Q: An aspartate sits among tyrosines and isoleucines in the strands of this site. What protein is it part of, and what is the binder?

A: The target is a Ser/Thr protein phosphatase family protein from Campylobacter, possibly just one domain of it: MIILHISDIHYDKALLSEIKNRNYDVLCISGDLLAEPGCTPINVQINEIISILKKVKKPLFIASGNHDLDGKWLRKIKKAHLGGENEKIKNIKIGVVNFGCDDFSKFKKCDVLVTHVPPFGSKTAICSQSGNDLGDKILAKAIKKGQISPRYILCGHIHNPMTNYEIFEKINILNASCKAYDIDIQDFL

The binder is a 65-residue minibinder that starts as: QSSGILPFNNEGGELVVFEVPRKELPAAMKFREEYKKAKTPEEKKALKEKFLKEHPGVRDLAADQ

Predicted starting complex, target first:
Amino acid sequence: MIILHISDIHYDKALLSEIKNRNYDVLCISGDLLAEPGCTPINVQINEIISILKKVKKPLFIASGNHDLDGKWLRKIKKAHLGGENEKIKNIKIGVVNFGCDDFSKFKKCDVLVTHVPPFGSKTAICSQSGNDLGDKILAKAIKKGQISPRYILCGHIHNPMTNYEIFEKINILNASCKAYDIDIQDFL
Amino acid sequence: QSSGILPFNNEGGELVVFEVPRKELPAAMKFREEYKKAKTPEEKKALKEKFLKEHPGVRDLAADQ
Repeated sequence: MIILHISDIHYDKALLSEIKNRNYDVLCISGDLLAEPGCTPINVQINEIISILKKVKKPLFIASGNHDLDGKWLRKIKKAHLGGENEKIKNIKIGVVNFGCDDFSKFKKCDVLVTHVPPFGSKTAICSQSGNDLGDKILAKAIKKGQISPRYILCGHIHNPMTNYEIFEKINILNASCKAYDIDIQDFL
Repeated sequence: QSSGILPFNNEGGELVVFEVPRKELPAAMKFREEYKKAKTPEEKKALKEKFLKEHPGVRDLAADQ
């Protein structure tokens, strides 16, 4: 099963074109779809992104980021699985972690979590320029307590992480960091 | 700017995680199919080493572990 994982789009037309042009089975977006207002007003950005995402015919999972307003505009994409939701695709349970989530109990059986922020303590959460850990402490605590044990956490938020990929507490952590990645997830028998 | 990662685990084998420039992605997909078909750890290692040598723009993210 091929997941296209994208994060930190910030209204980048090249990243938005990956959604249309790549071949994948599932699309997972780890948030920050909007840019700051500048040459393009926020309502124009929203309308264009909705138009693109409504044309996706594959299963679609979107975590909201800190730059996505309140995220309610994503509800116009009726097929999208949004924060707090999960769905099974070919025996793989995919859950979307809501921005600011403080209770991970509903994600206990998920094989893949789509988050915005990587777990605190992972090198995928550490800014390579400042050395600061910008990770989610509540997510990290849920992992260390064994409350959740996914195979993959698909995230973003840190644009220049120390690494894009790390095995953290036996979990594959993938920070897309303003890029589009193909993830080949094998089904369990 | 777009890059592809090919994270896959062959049960009982090494984890392969590449950061692939977009232009290299078709070759990386072909490599992935060949790697899955290889029957021995030695064949898999040889395929990986050959691919990385032929595609110097590809970064082996698993080597950072």

Nothing here is measured in a lab; structures and outcomes alike are computed predictions.

Q: How does the starting design sit?

A: Its first strand lies against target Y152, L174, Y181 and I183, and its second against Y165, I167 and Y181. From the binder's helix, R32 and K36 form salt bridges with the aspartate, D184. Each round mutates the baseline, the best design so far.

Q: What does S3R+N9T+R32K do?

A: It ranks about the same, so the baseline stays. Binder S3 packs on target Y181, N9 has no steady partner, and R32 pairs with D184. Lysine keeps that positive charge, but the variant cannot be placed reliably, so its contacts are unknown.

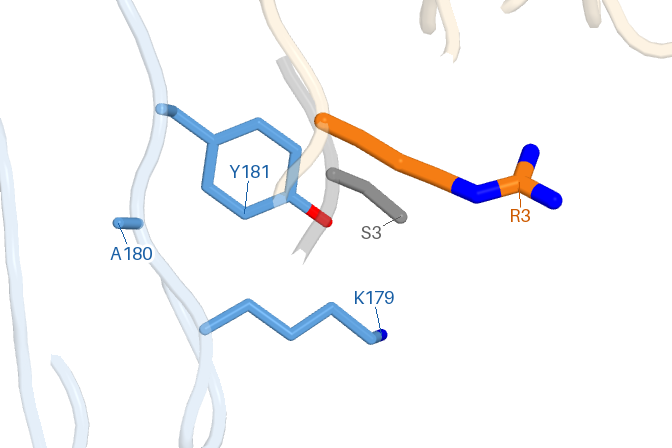
S3R is shown with target K179, A180 and Y181; in close-ups, the old side chain is gray, the new one orange and the target's residues blue. Dashes in these pictures mark polar contacts in a single prediction; the description keeps to bonds found in a majority of the models.

Q: And S3L alone?

A: The ranking is essentially unchanged, and leucine is not kept. It packs on target K179 as well as Y181, and its backbone hydrogen-bonds to R22 and D182. Binder R32 and K36 gain salt bridges to target D187, while binder R22 loses its bridge to E18. These changes may offset each other.

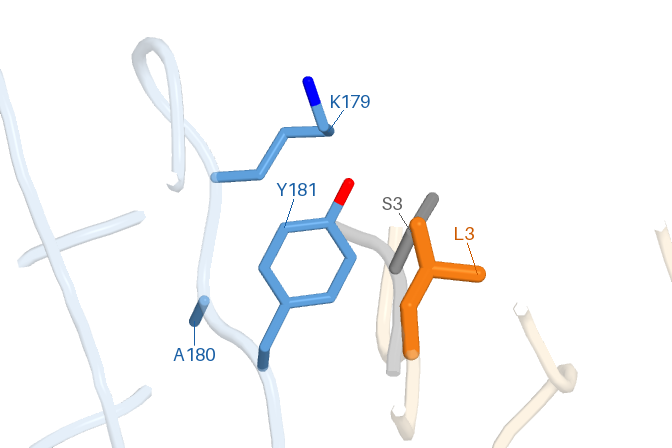
S3L is shown with target K179, A180 and Y181.

Q: What about M29R, in the helix?

A: It is predicted to bind better and becomes the baseline. Methionine only grazes target D182, whereas arginine forms a salt bridge with D184, so a positive charge seems to suit this acidic stretch. Binder S3 and I5 also gain backbone hydrogen bonds to D182 and D184, pairing strand with strand, though Q65 loses one to Y165.

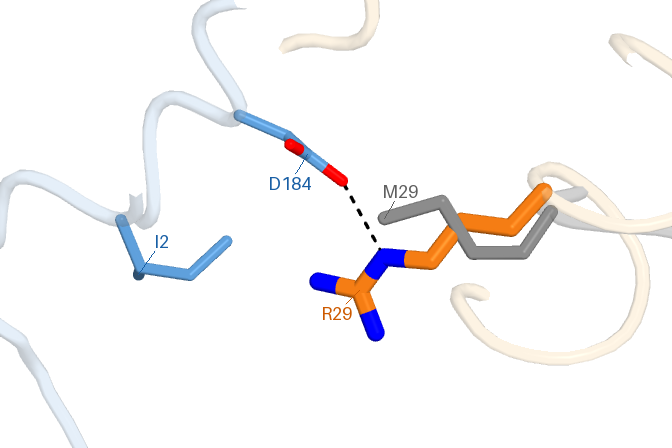
M29R is shown with target I2 and D184, the old binder laid onto the new pose.

Q: How does N9M+E19L+R32N fare?

A: It ranks far lower, and its placement is uncertain. Binder N9 has no lasting contact to lose, but leucine cannot repeat E19's hydrogen bond to target Y181. Asparagine is shorter than R32, which reaches D184 and Q186, and has no charge for a salt bridge. Either loss could contribute.

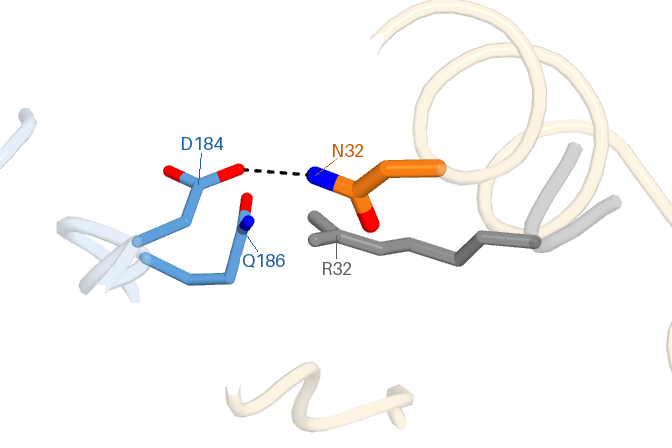
R32N is shown with target D184 and Q186.

Q: What happens with N9Y, in the first strand?

A: The model makes it less likely to bind. A small side chain with no steady target contact becomes a large aromatic one, and no dependable pose emerges. The contacts do not explain the drop.

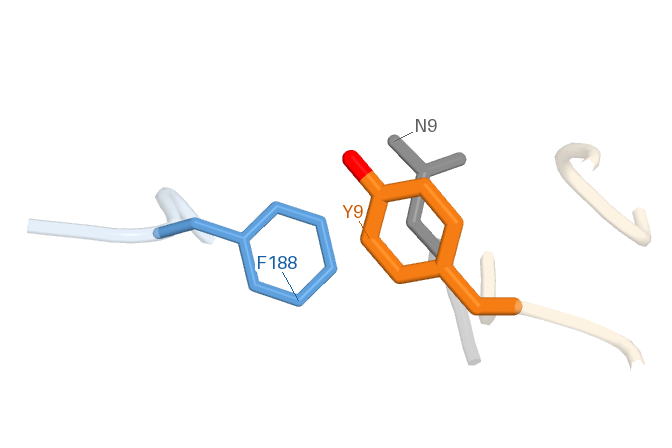
N9Y is shown with target F188, the variant laid onto the earlier design's pose.

Q: And S2V+F8L+E19K?

A: That ranks lower, with no trustworthy pose. Valine lacks the hydroxyl of binder S2, which hydrogen-bonds to target R22. F8 only brushes Q186, and lysine reverses E19's charge beside target Y181. The three effects cannot be separated.

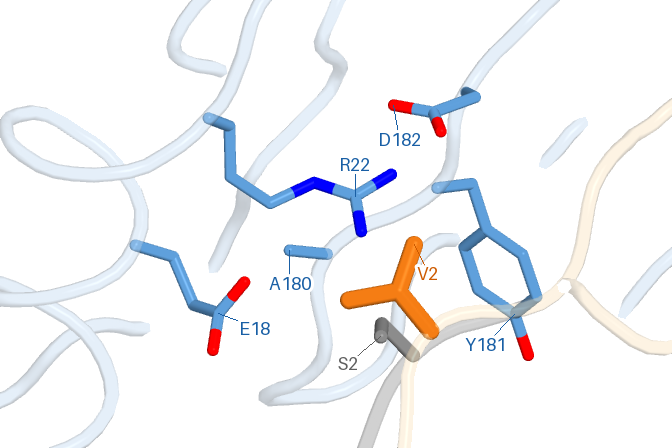
S2V is shown with target E18, R22, A180, Y181 and D182.

Q: What does R32M do?

A: It is predicted to bind worse. Binder R32 packs on target D184 and Q186, with a salt bridge to the first and a hydrogen bond to the second. Methionine is long but uncharged and nonpolar. Its position is unresolved, but the drop suggests that packing alone is not enough here.

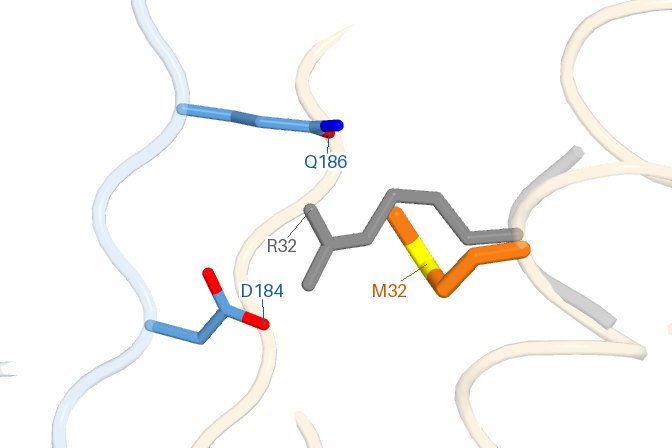
R32M is shown with target D184 and Q186, the variant laid onto the earlier design's pose.

Q: How about G4R+R29K+L61H?

A: It ranks far lower, and the model settles on no clear arrangement. Binder G4 lies in light contact with target Y181 and D182, where arginine may be too bulky. Lysine shortens R29's reach toward D184, and histidine makes L61's packing site on Y165 more polar. No single mutation can be blamed.

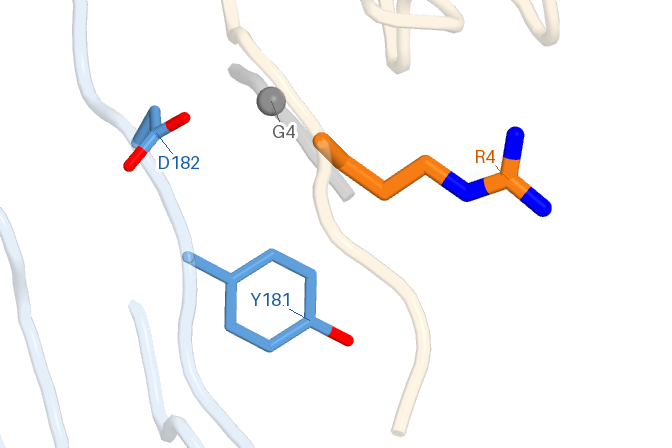
G4R is shown with target Y181 and D182.

Q: What comes of S2R+N9Y+L15P?

A: This ranks higher, and all three carry forward. Binder Y9 packs on and hydrogen-bonds to target N172, where asparagine had no steady partner. R2 gives up serine's hydrogen bond to target R22 and skims target L15 and E18, while P15 loosens the packing on I167. Binder E19 gains a salt bridge with K179, but S3 and I5 lose their backbone pairing. Since N9Y alone ranks lower, any value in the tyrosine appears to depend on the accompanying mutations.

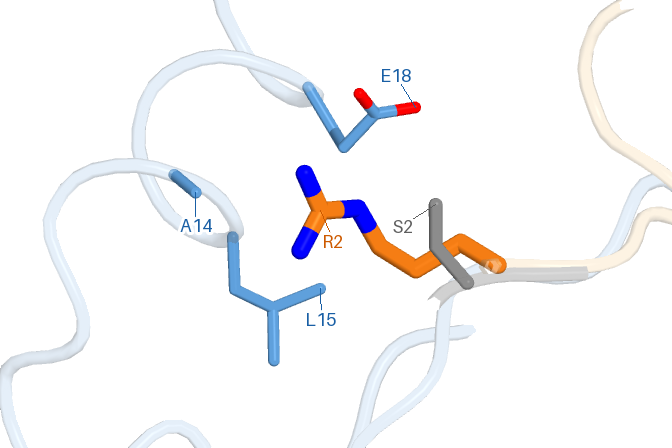
S2R is shown with target A14, L15 and E18, the old binder laid onto the new pose.

Q: And S3L+G4A+R22L?

A: It ranks about level, so none is kept. The pose shifts, and binder L3 and A4 turn glancing contacts into packing on target Y181 and D182. Binder R22 bridges to E18 but lies near the like-charged target R22; leucine instead packs on that arginine and D182. Backbone pairing returns, but binder Y9's hydrogen bond and E19's salt bridge go, perhaps cancelling the benefit.

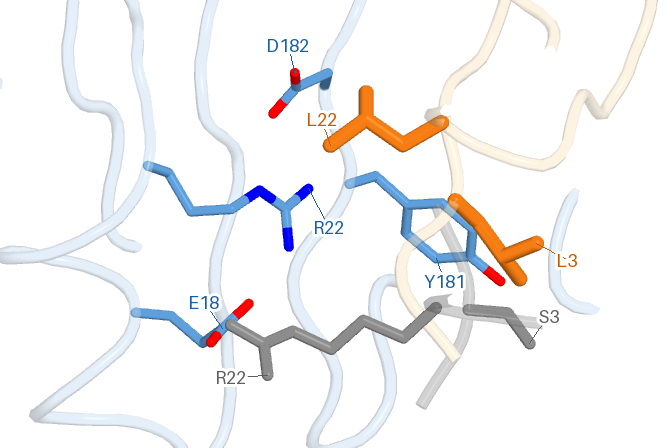
S3L and R22L are shown with target E18, R22, Y181 and D182.

Q: What about Q65Y, at the binder's C-terminus?

A: It is predicted to bind far worse. Glutamine packs on target E166 and hydrogen-bonds to the backbone of Y165. The variant has no reliable pose, but a rigid ring probably cannot stand in for that flexible amide.

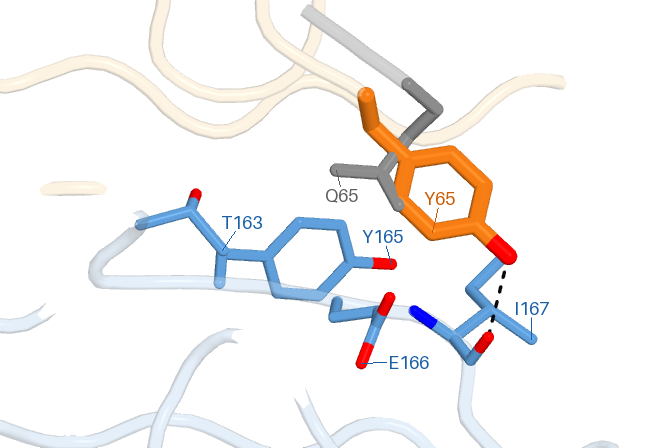
Q65Y is shown with target T163, Y165, E166 and I167.

Q: How does P7A+V20M+R22L turn out?

A: It ranks far higher and becomes the baseline. The pose shifts, with binder A7 packing on target Y152 where proline packed on I183. It keeps the backbone hydrogen bond to D184 and adds one to Q186, plausibly because alanine has the backbone NH that proline lacks. L22 again replaces a like-charge encounter with packing on target R22 and D182, while position 20 has no steady contact before or after. Binder S3 pairs with D182 again, and E19 loses its bonds to K179 and Y181. R22L also appears in a round with no gain, so the credit stays with the combination.

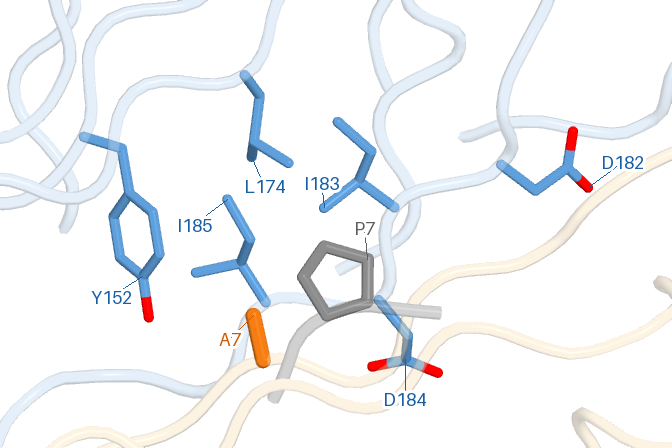
P7A is shown with target Y152, L174, D182, I183, D184 and I185.

Q: What does R2N+S3D+G4A do?

A: It is less likely to bind, by the model. Binder R2 now bridges to target E18 and packs on target R22, whereas asparagine just grazes Y181. D3 gains a salt bridge with target R22 but drops serine's packing on Y181, and A4 makes only faint contact. The new bridge apparently does not cover the losses.

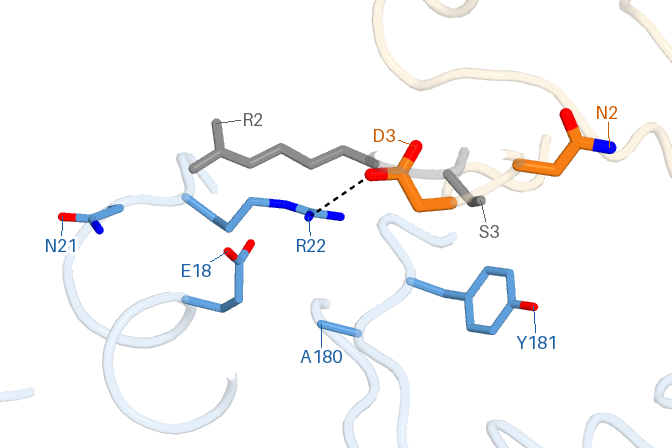
S3D and R2N are shown with target E18, N21, R22, A180 and Y181.

Q: And F8P?

A: It ranks far lower. Binder F8 only brushes target Y152 and Q186, while proline packs on D184 and Q186. But the pose shifts: binder S3 and G4 bond to the backbone of A180, and R2 loses its hold on target E18 and R22. Proline probably distorts the pairing strand, which extra local packing cannot repair.

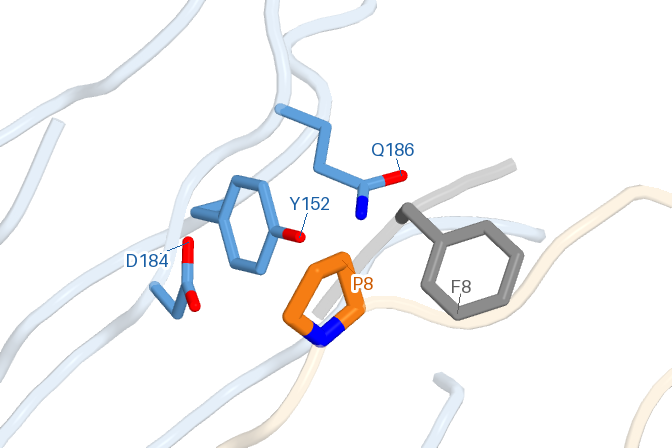
F8P is shown with target Y152, D184 and Q186.

Q: What about A7R+L22N+R29H?

A: Predicted binding is far worse, and the pose moves. Binder R7 loses alanine's packing on target Y152 and its backbone bonds, perhaps through crowding. N22 trades packing on target R22 and D182 for a hydrogen bond to E18. H29 contacts D182 instead of forming a salt bridge with D184, and binder R2 loses its bridge too. Any of the three mutations could contribute.

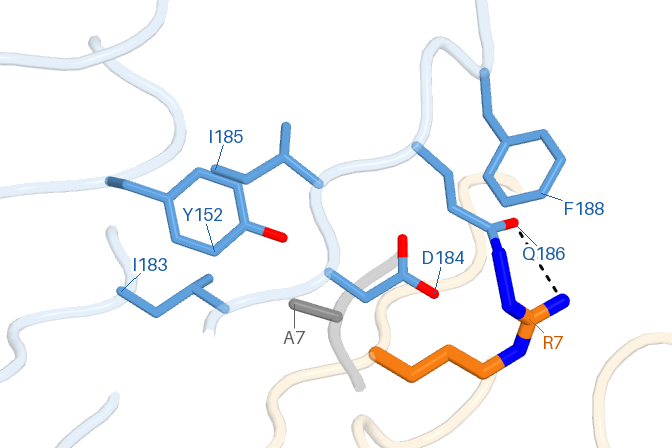
A7R is shown with target Y152, I183, D184, I185, Q186 and F188.

Q: Which design is best overall?

A: The one carrying S2R+P7A+N9Y+L15P+V20M+R22L+M29R, which ranks far higher than the start and has a confidently predicted interface: QRSGILAFYNEGGEPVVFEMPLKELPAARKFREEYKKAKTPEEKKALKEKFLKEHPGVRDLAADQ

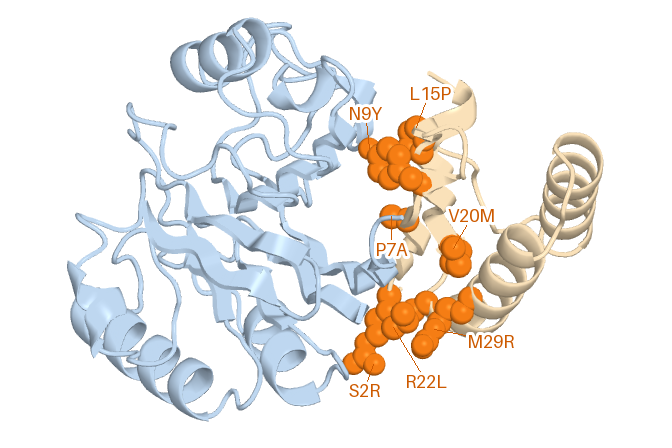
The whole final complex is shown with the target pale blue, the binder pale orange and side chains that differ from the start as orange spheres.

Q: What does this target want from a binder?

A: The predictions favor a strand whose backbone pairs with target D182, D184 and Q186 through binder positions 3, 5 and 7. Hydrophobic I5 covers target Y181 and I183, and small A7 fits against Y152. Above that strand, they favor long, positive side chains at binder 29 and 32 for target D184, and a flexible amide at 65 for the backbone around Y165 to I167. Single mutations support those three choices.

Support for the rest comes from combinations or contacts: binder R2 for target E18, L22 against target R22 and D182, Y9 against R151, Y152, N172 and F188, and V17 and L61 on Y165. The predictions argue against proline at binder 8, an uncharged residue at 32, tyrosine at 65 and, less certainly, arginine at 4 or 7.